Designing a minibinder against a Georgenia acetyltransferase

How does a small protein grip a surface where nonpolar side chains lie scattered among charges and exposed backbone? Covering the nonpolar groups is generally favorable, but polar groups that lose their water need new partners. That is the problem posed by this site on a RimJ/RimL family protein N-acetyltransferase from Georgenia.

The target sequence: MAGPLHVRAARPDDAVALAELHVRCWRETYAQGVPEPVYARMEEEAPARWARRLEDPDAGTTWVGTVRETGELAGFSRAEATGPGELRPLLLAGLYVLARWHGQGLGGALLEHAVGDAPAYLWVAEGNERAQRFYERAGFSLTGERRVEERFGGIADLRMVR

The starting binder, 79 residues long: MKEYRLRSGDLEIIIRVEPSSRIPGHFEVRLYFLFRGRLVHVYRFYVSSERPLRSILREFAEDARERGYDRIAEELLKV

All structures and changes in binding described here are computed, and none has been checked by measurement.

At the outset, the binder's fourth strand lies along the target loop that runs from P57 to T61. Its first helix covers target W63 and reaches R11 and H113, while a binder loop rests against target P89 and L90. Every swap is made in the binder, and each design is compared with its parent, the best design so far.

In the first helix, I56 rests against target W63. Does I56R make the binder less effective? Yes, it is predicted to be less effective, and the parent stays. The model cannot place this design reliably on the target, so there are no contacts to explain the loss.

On the fourth strand, R44 hydrogen-bonds to target D58 and T61. In the first helix, E59 bonds to target H113, while I72 in the second helix has no lasting target contact. What does R44K+E59T+I72V do to binding? It greatly enhances predicted binding, and this design becomes the parent. K44 keeps bonds to both partners and now lies against target D58. T59 retains the bond to target H113 and also touches R8. A closer fit at either position may help, but no single swap can take the credit.

Loop residue H26 hydrogen-bonds to target D117 and touches A118, and helix residue D63 forms a salt bridge with target R11. Good or bad for binding: H26R+D63S?

Before answering, it is worth being exact about the parent, which now carries R44K+E59T+I72V.

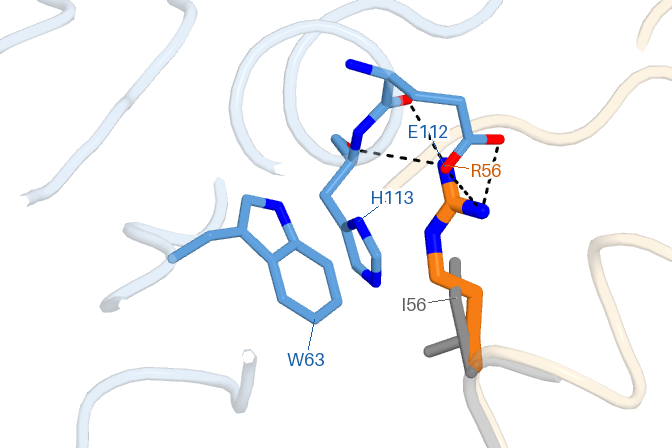
I56R near target W63, E112 and H113, with the old side chain in gray, the new one in orange and target residues in blue. In every panel, a dashed line is a polar contact in that particular model; the text goes by what most predictions agree on, which may be fewer bonds.



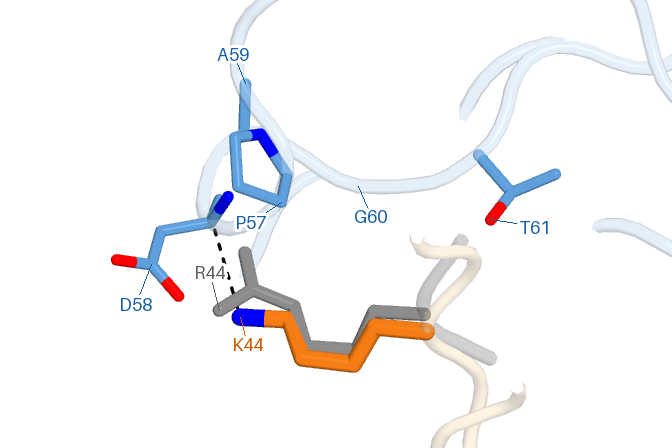
R44K beside the target loop from P57 to T61.

For H26R+D63S, the prediction is very bad. R26 gains a salt bridge with target D117, but S63 only grazes target R8 and R11, and T59 loses its bond to target H113. The new charge pair may be too little to repay the one given up.

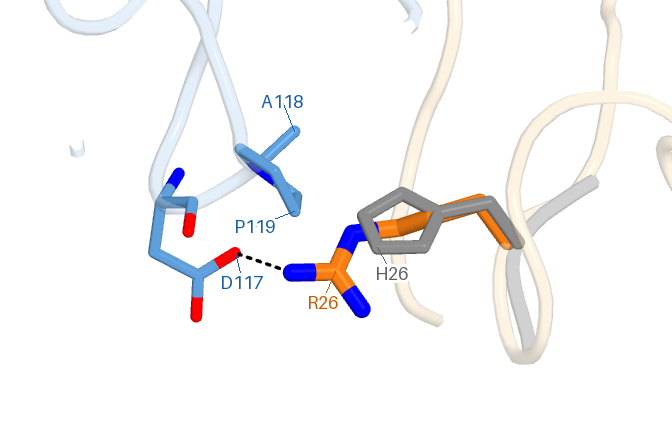
H26R beside target D117, A118 and P119.

On the fourth strand, V42 touches target P57. In the first helix, R67 lies against target R11 despite their like charges. Does V42L+R67D make the binder less effective? Yes, its computed binding is weaker. L42 still touches target P57, and D67 forms a salt bridge with target R11. Trading repulsion for attraction looks favorable, so the contacts do not explain this result.

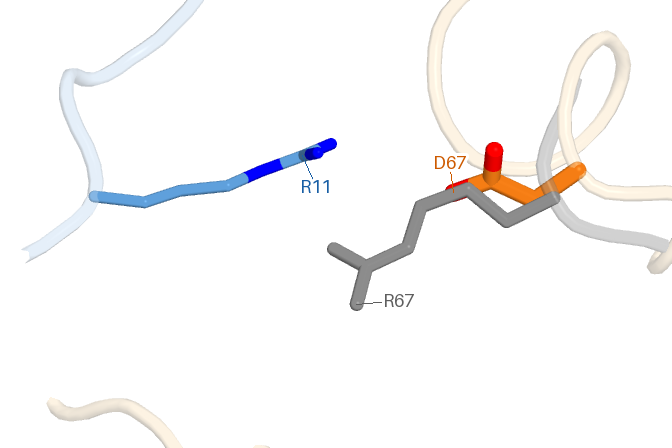
R67D beside target R11.

From the third strand, R30 makes a salt bridge with target D58. What does R30E do to binding? It impairs predicted binding. E30 has no lasting hold on the target, and K44 shifts from bonding the backbone of target D58 to pairing with its charge. The likely cost is that an acid now faces an acidic loop, where arginine supplied a complementary charge.

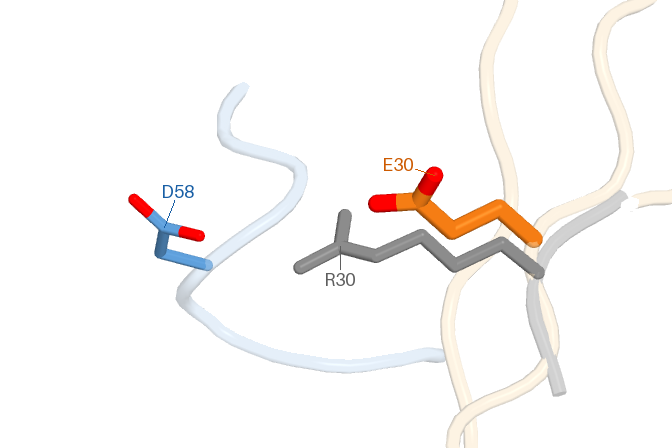
R30E beside target D58.

On the fourth strand, Y43 covers target A9 and T61 and bonds to the backbone of A10, while the binder's D63 pairs with target R11. Good or bad for binding: Y43M+D63W? Very bad, by prediction. No dependable bound arrangement emerges. Methionine lacks tyrosine's ring and hydroxyl, and tryptophan lacks aspartate's charge, so either swap could remove an anchor.

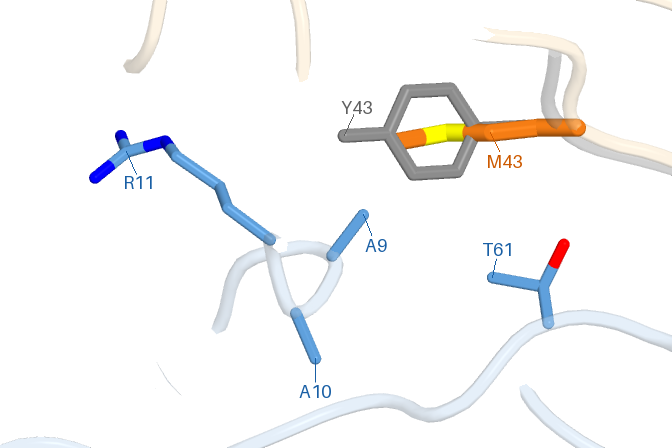
Y43M laid onto the parent's pose, near target A9, A10, R11 and T61.

H26 contacts target D117 and A118, K44 holds target D58 and T61, and F60 in the first helix sits against target A9 and W63. Does H26Y+K44R+F60L make the binder less effective? Yes, far less effective in the model. Y26 spreads over target D117 to P119, and R44 forms a salt bridge with target D58 while R30 loses its own. L60 no longer reaches target A9. Poorer filling by leucine and competition between the arginines are both plausible causes, but they cannot be separated here.

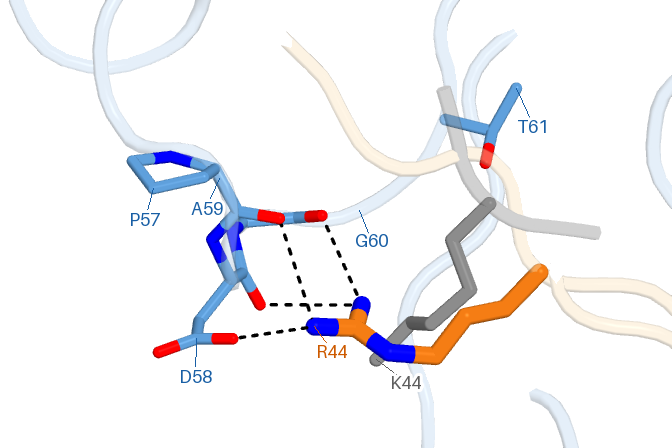
K44R beside the target loop from P57 to T61.

K44 bonds to target D58 and T61, whereas E66 in the first helix only brushes target H6 and R68. What does K44P+E66N do to binding? It severely impairs computed binding. P44 touches target G60 and keeps a backbone bond to T61 but lets go of D58, and N66 just grazes target H6. Proline has neither a long side chain nor a backbone NH, so it probably suits this strand poorly, though it is not tested alone.

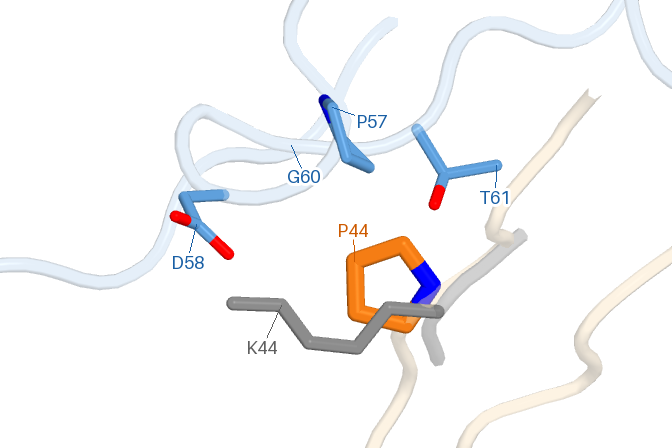
K44P beside target P57, D58, G60 and T61.

D63 pairs with target R11, and E66 skims target H6 and R68. Good or bad for binding: D63L+E66R? The prediction is very bad, and the design cannot be placed on the target with confidence. Removing both acids and adding a positive charge may leave the helix mismatched with this arginine-rich patch.

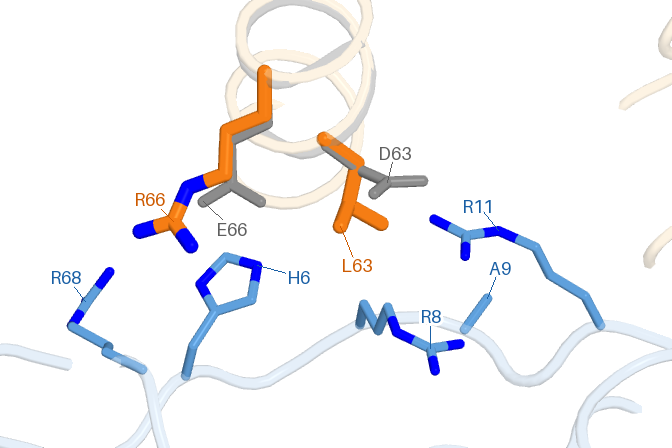
D63L+E66R laid onto the parent's pose, near target H6, R8, R11 and R68.

In the binder's loop, I23 nestles against target P89 and L90. Does I23V make the binder less effective? No, it is predicted to be more effective, and the swap is carried forward. V23 touches the same residues with one carbon fewer. It may fit more easily, although the contacts show no reason for the gain.

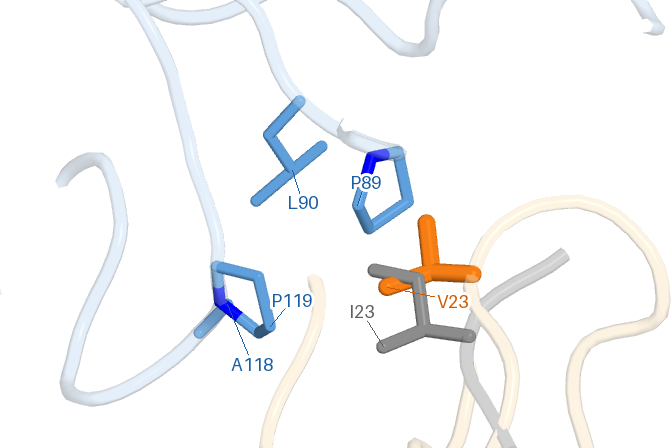
I23V beside target P89, L90, A118 and P119.

On the fourth strand, H41 touches target P12, and in the helix I56 rests on target W63. What does H41E+I56R do to binding? It enhances modelled binding, giving a new parent. E41 lies against target R11. R56 keeps contact with target W63, bonds to the backbone of E112 and H113, and forms a salt bridge with E112. Arginine's long stem can cover a ring while its tip reaches polar partners. Yet I56R alone sets back the starting design, so its value seems to depend on H41E or the earlier swaps, or else H41E supplies the gain.

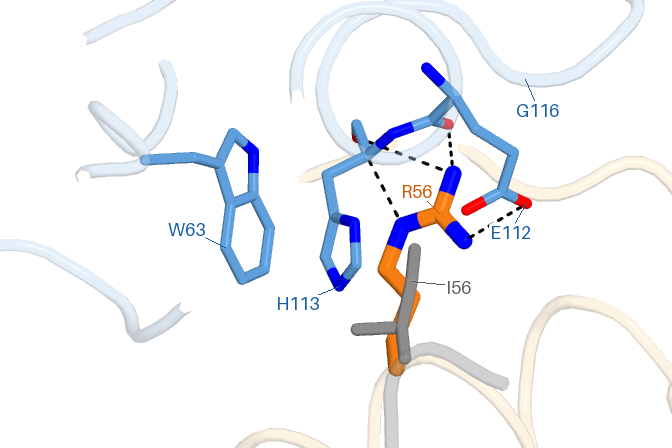
I56R beside target W63, E112, H113 and G116.

V40 on the fourth strand only grazes target P12, as E66 does target H6. Good or bad for binding: V40P+E66R? Neither, since predicted binding is about the same, and the parent stays. P40 remains marginal. R66 bonds to target H6 but approaches the like charge of target R68, effects that may cancel. This tolerance hints that D63L is the costlier half of D63L+E66R, though the parents differ.

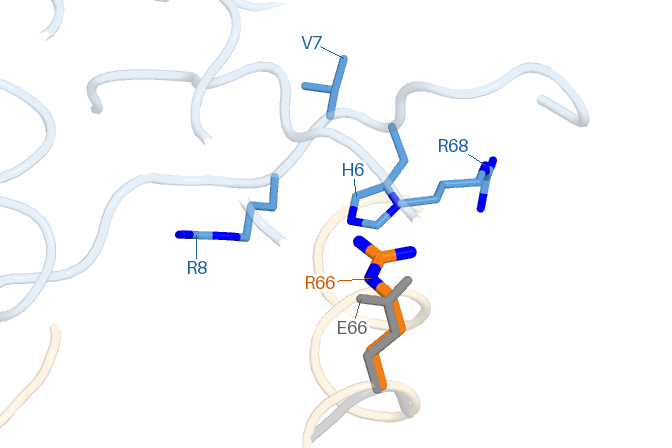
E66R beside target H6, V7, R8 and R68.

L39, also on the fourth strand, makes no lasting contact with the target. Does L39K make the binder less effective? Yes, binding is expected to weaken. K39 makes no such contact either, so the interface offers no explanation. Leucine may help support the binder's own fold.

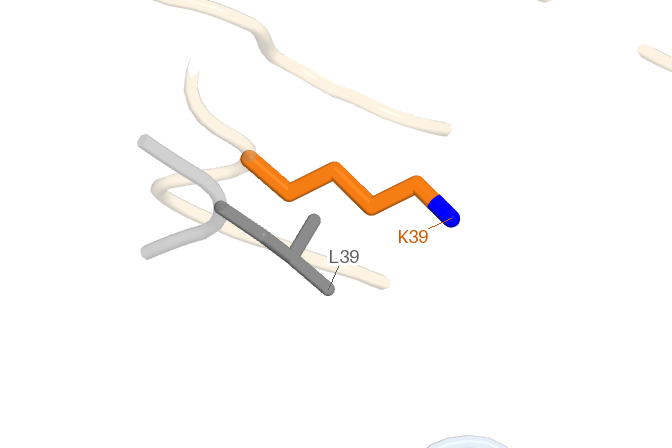
L39K, with no target residue near enough to draw.

F60 lies against target A9 and W63. What does F60H do to binding? It sharply impairs predicted binding. H60 scarcely reaches either residue, and nearby Y43 loses its contact with target T61. Because this swap stands alone, it is good evidence that the patch prefers a large nonpolar ring to a smaller polar one.

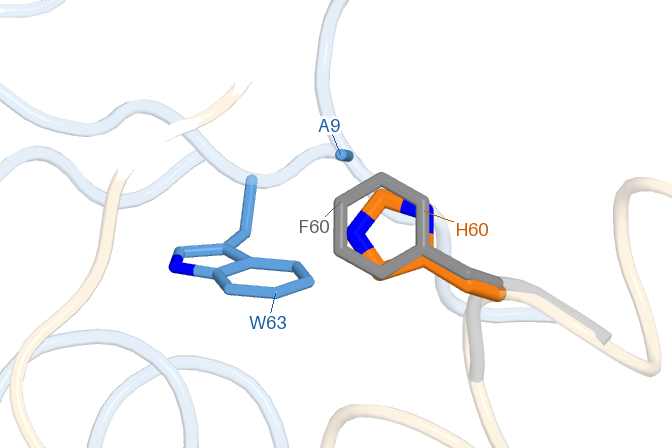
F60H beside target A9 and W63.

Neither L39 on the strand nor K78 in the second helix stays in touch with the target. Good or bad for binding: L39K+K78S? Bad, according to the model. The new side chains also lack lasting target contacts. The loss resembles that from L39K alone, so K78S shows no sign of rescuing it.

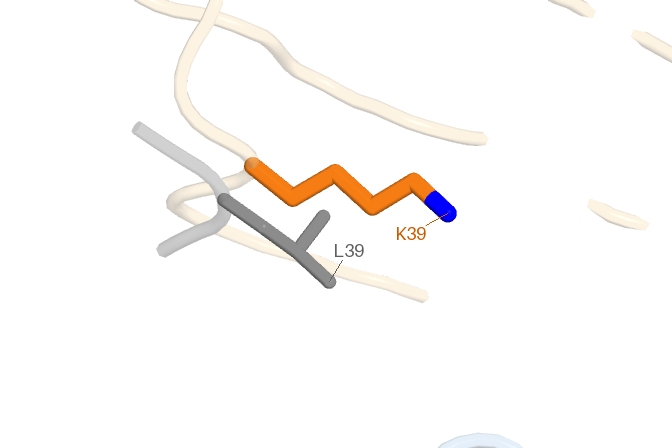
L39K in the L39K+K78S design, with no target residue near enough to draw.

D63 now touches target R8 as well as pairing with R11. Does D63Y make the binder less effective? Yes, computed binding falls. Y63 leans on target R11 but cannot form a salt bridge, and the binder's E66 takes up that role. An acid at position 63 appears to serve better than one a helical turn away.

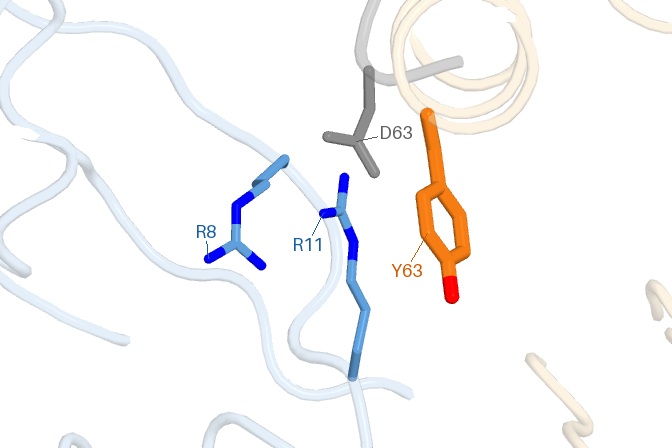
D63Y beside target R8 and R11.

In the loop, R22 touches target A81 and bonds to the backbone of T82. What does R22K do to binding? It leaves predicted binding essentially unchanged, and the parent is kept. K22 retains the contact with target A81 without the hydrogen bond, suggesting that this bond contributes little.

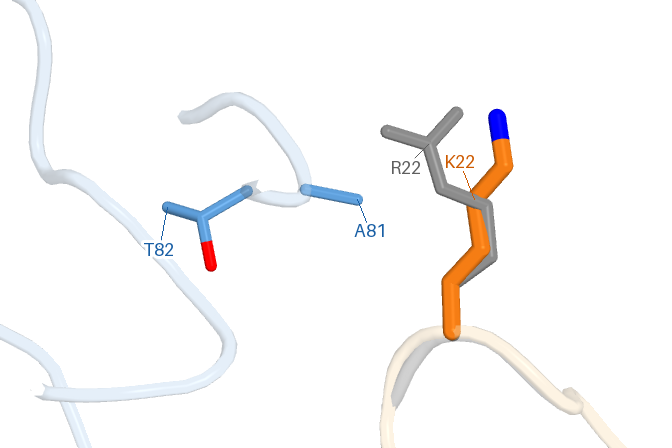
R22K beside target A81 and T82.

R67 still lies against target R11, positive beside positive. Good or bad for binding: R67K? Bad, the prediction says. K67 keeps the like charge but loses the close contact. Flat arginine tips can stack on one another, which could explain why the designs with lysine or aspartate here both fall short.

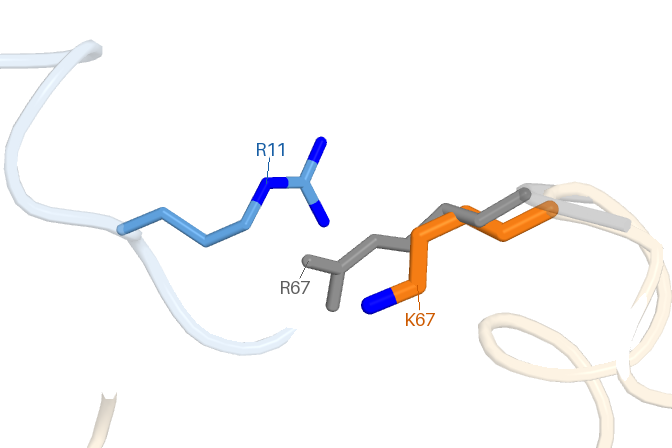
R67K beside target R11.

The best design overall carries I23V+H41E+R44K+I56R+E59T+I72V. It is predicted to bind far better than the start, and its interface is modelled with confidence.

Its sequence: MKEYRLRSGDLEIIIRVEPSSRVPGHFEVRLYFLFRGRLVEVYKFYVSSERPLRSRLRTFAEDARERGYDRVAEELLKV

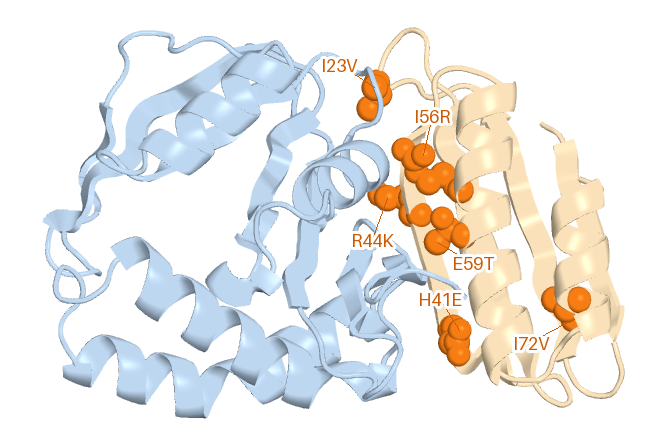
The whole final complex, with the target in pale blue, the binder in pale orange and the side chains that differ from the start as orange spheres.

So what does this target want from a binder? The predictions favor an aromatic center, with binder Y43, F45 and F60 covering target A9, T61 and W63. The evidence is clearest for phenylalanine at 60. Beside that center, they favor positive residues, R30 and K44, facing target D58, and an acid at 63 facing target R11, with arginine at 67 alongside. A compact valine at 23 suits target P89 and L90. Binder E41, K44, R56 and T59 are supported only in combination, with R56 and T59 engaging the target helix around H113.

The predictions tolerate lysine at binder position 22 and the paired swaps at 40 and 66. They argue against an acid at 30, lysine at 39, histidine at 60, loss of the acid at 63 and, less certainly, proline at 44 or methionine at 43. Overall, they favor preserving close packing and established charge pairs over trading them for a new salt bridge.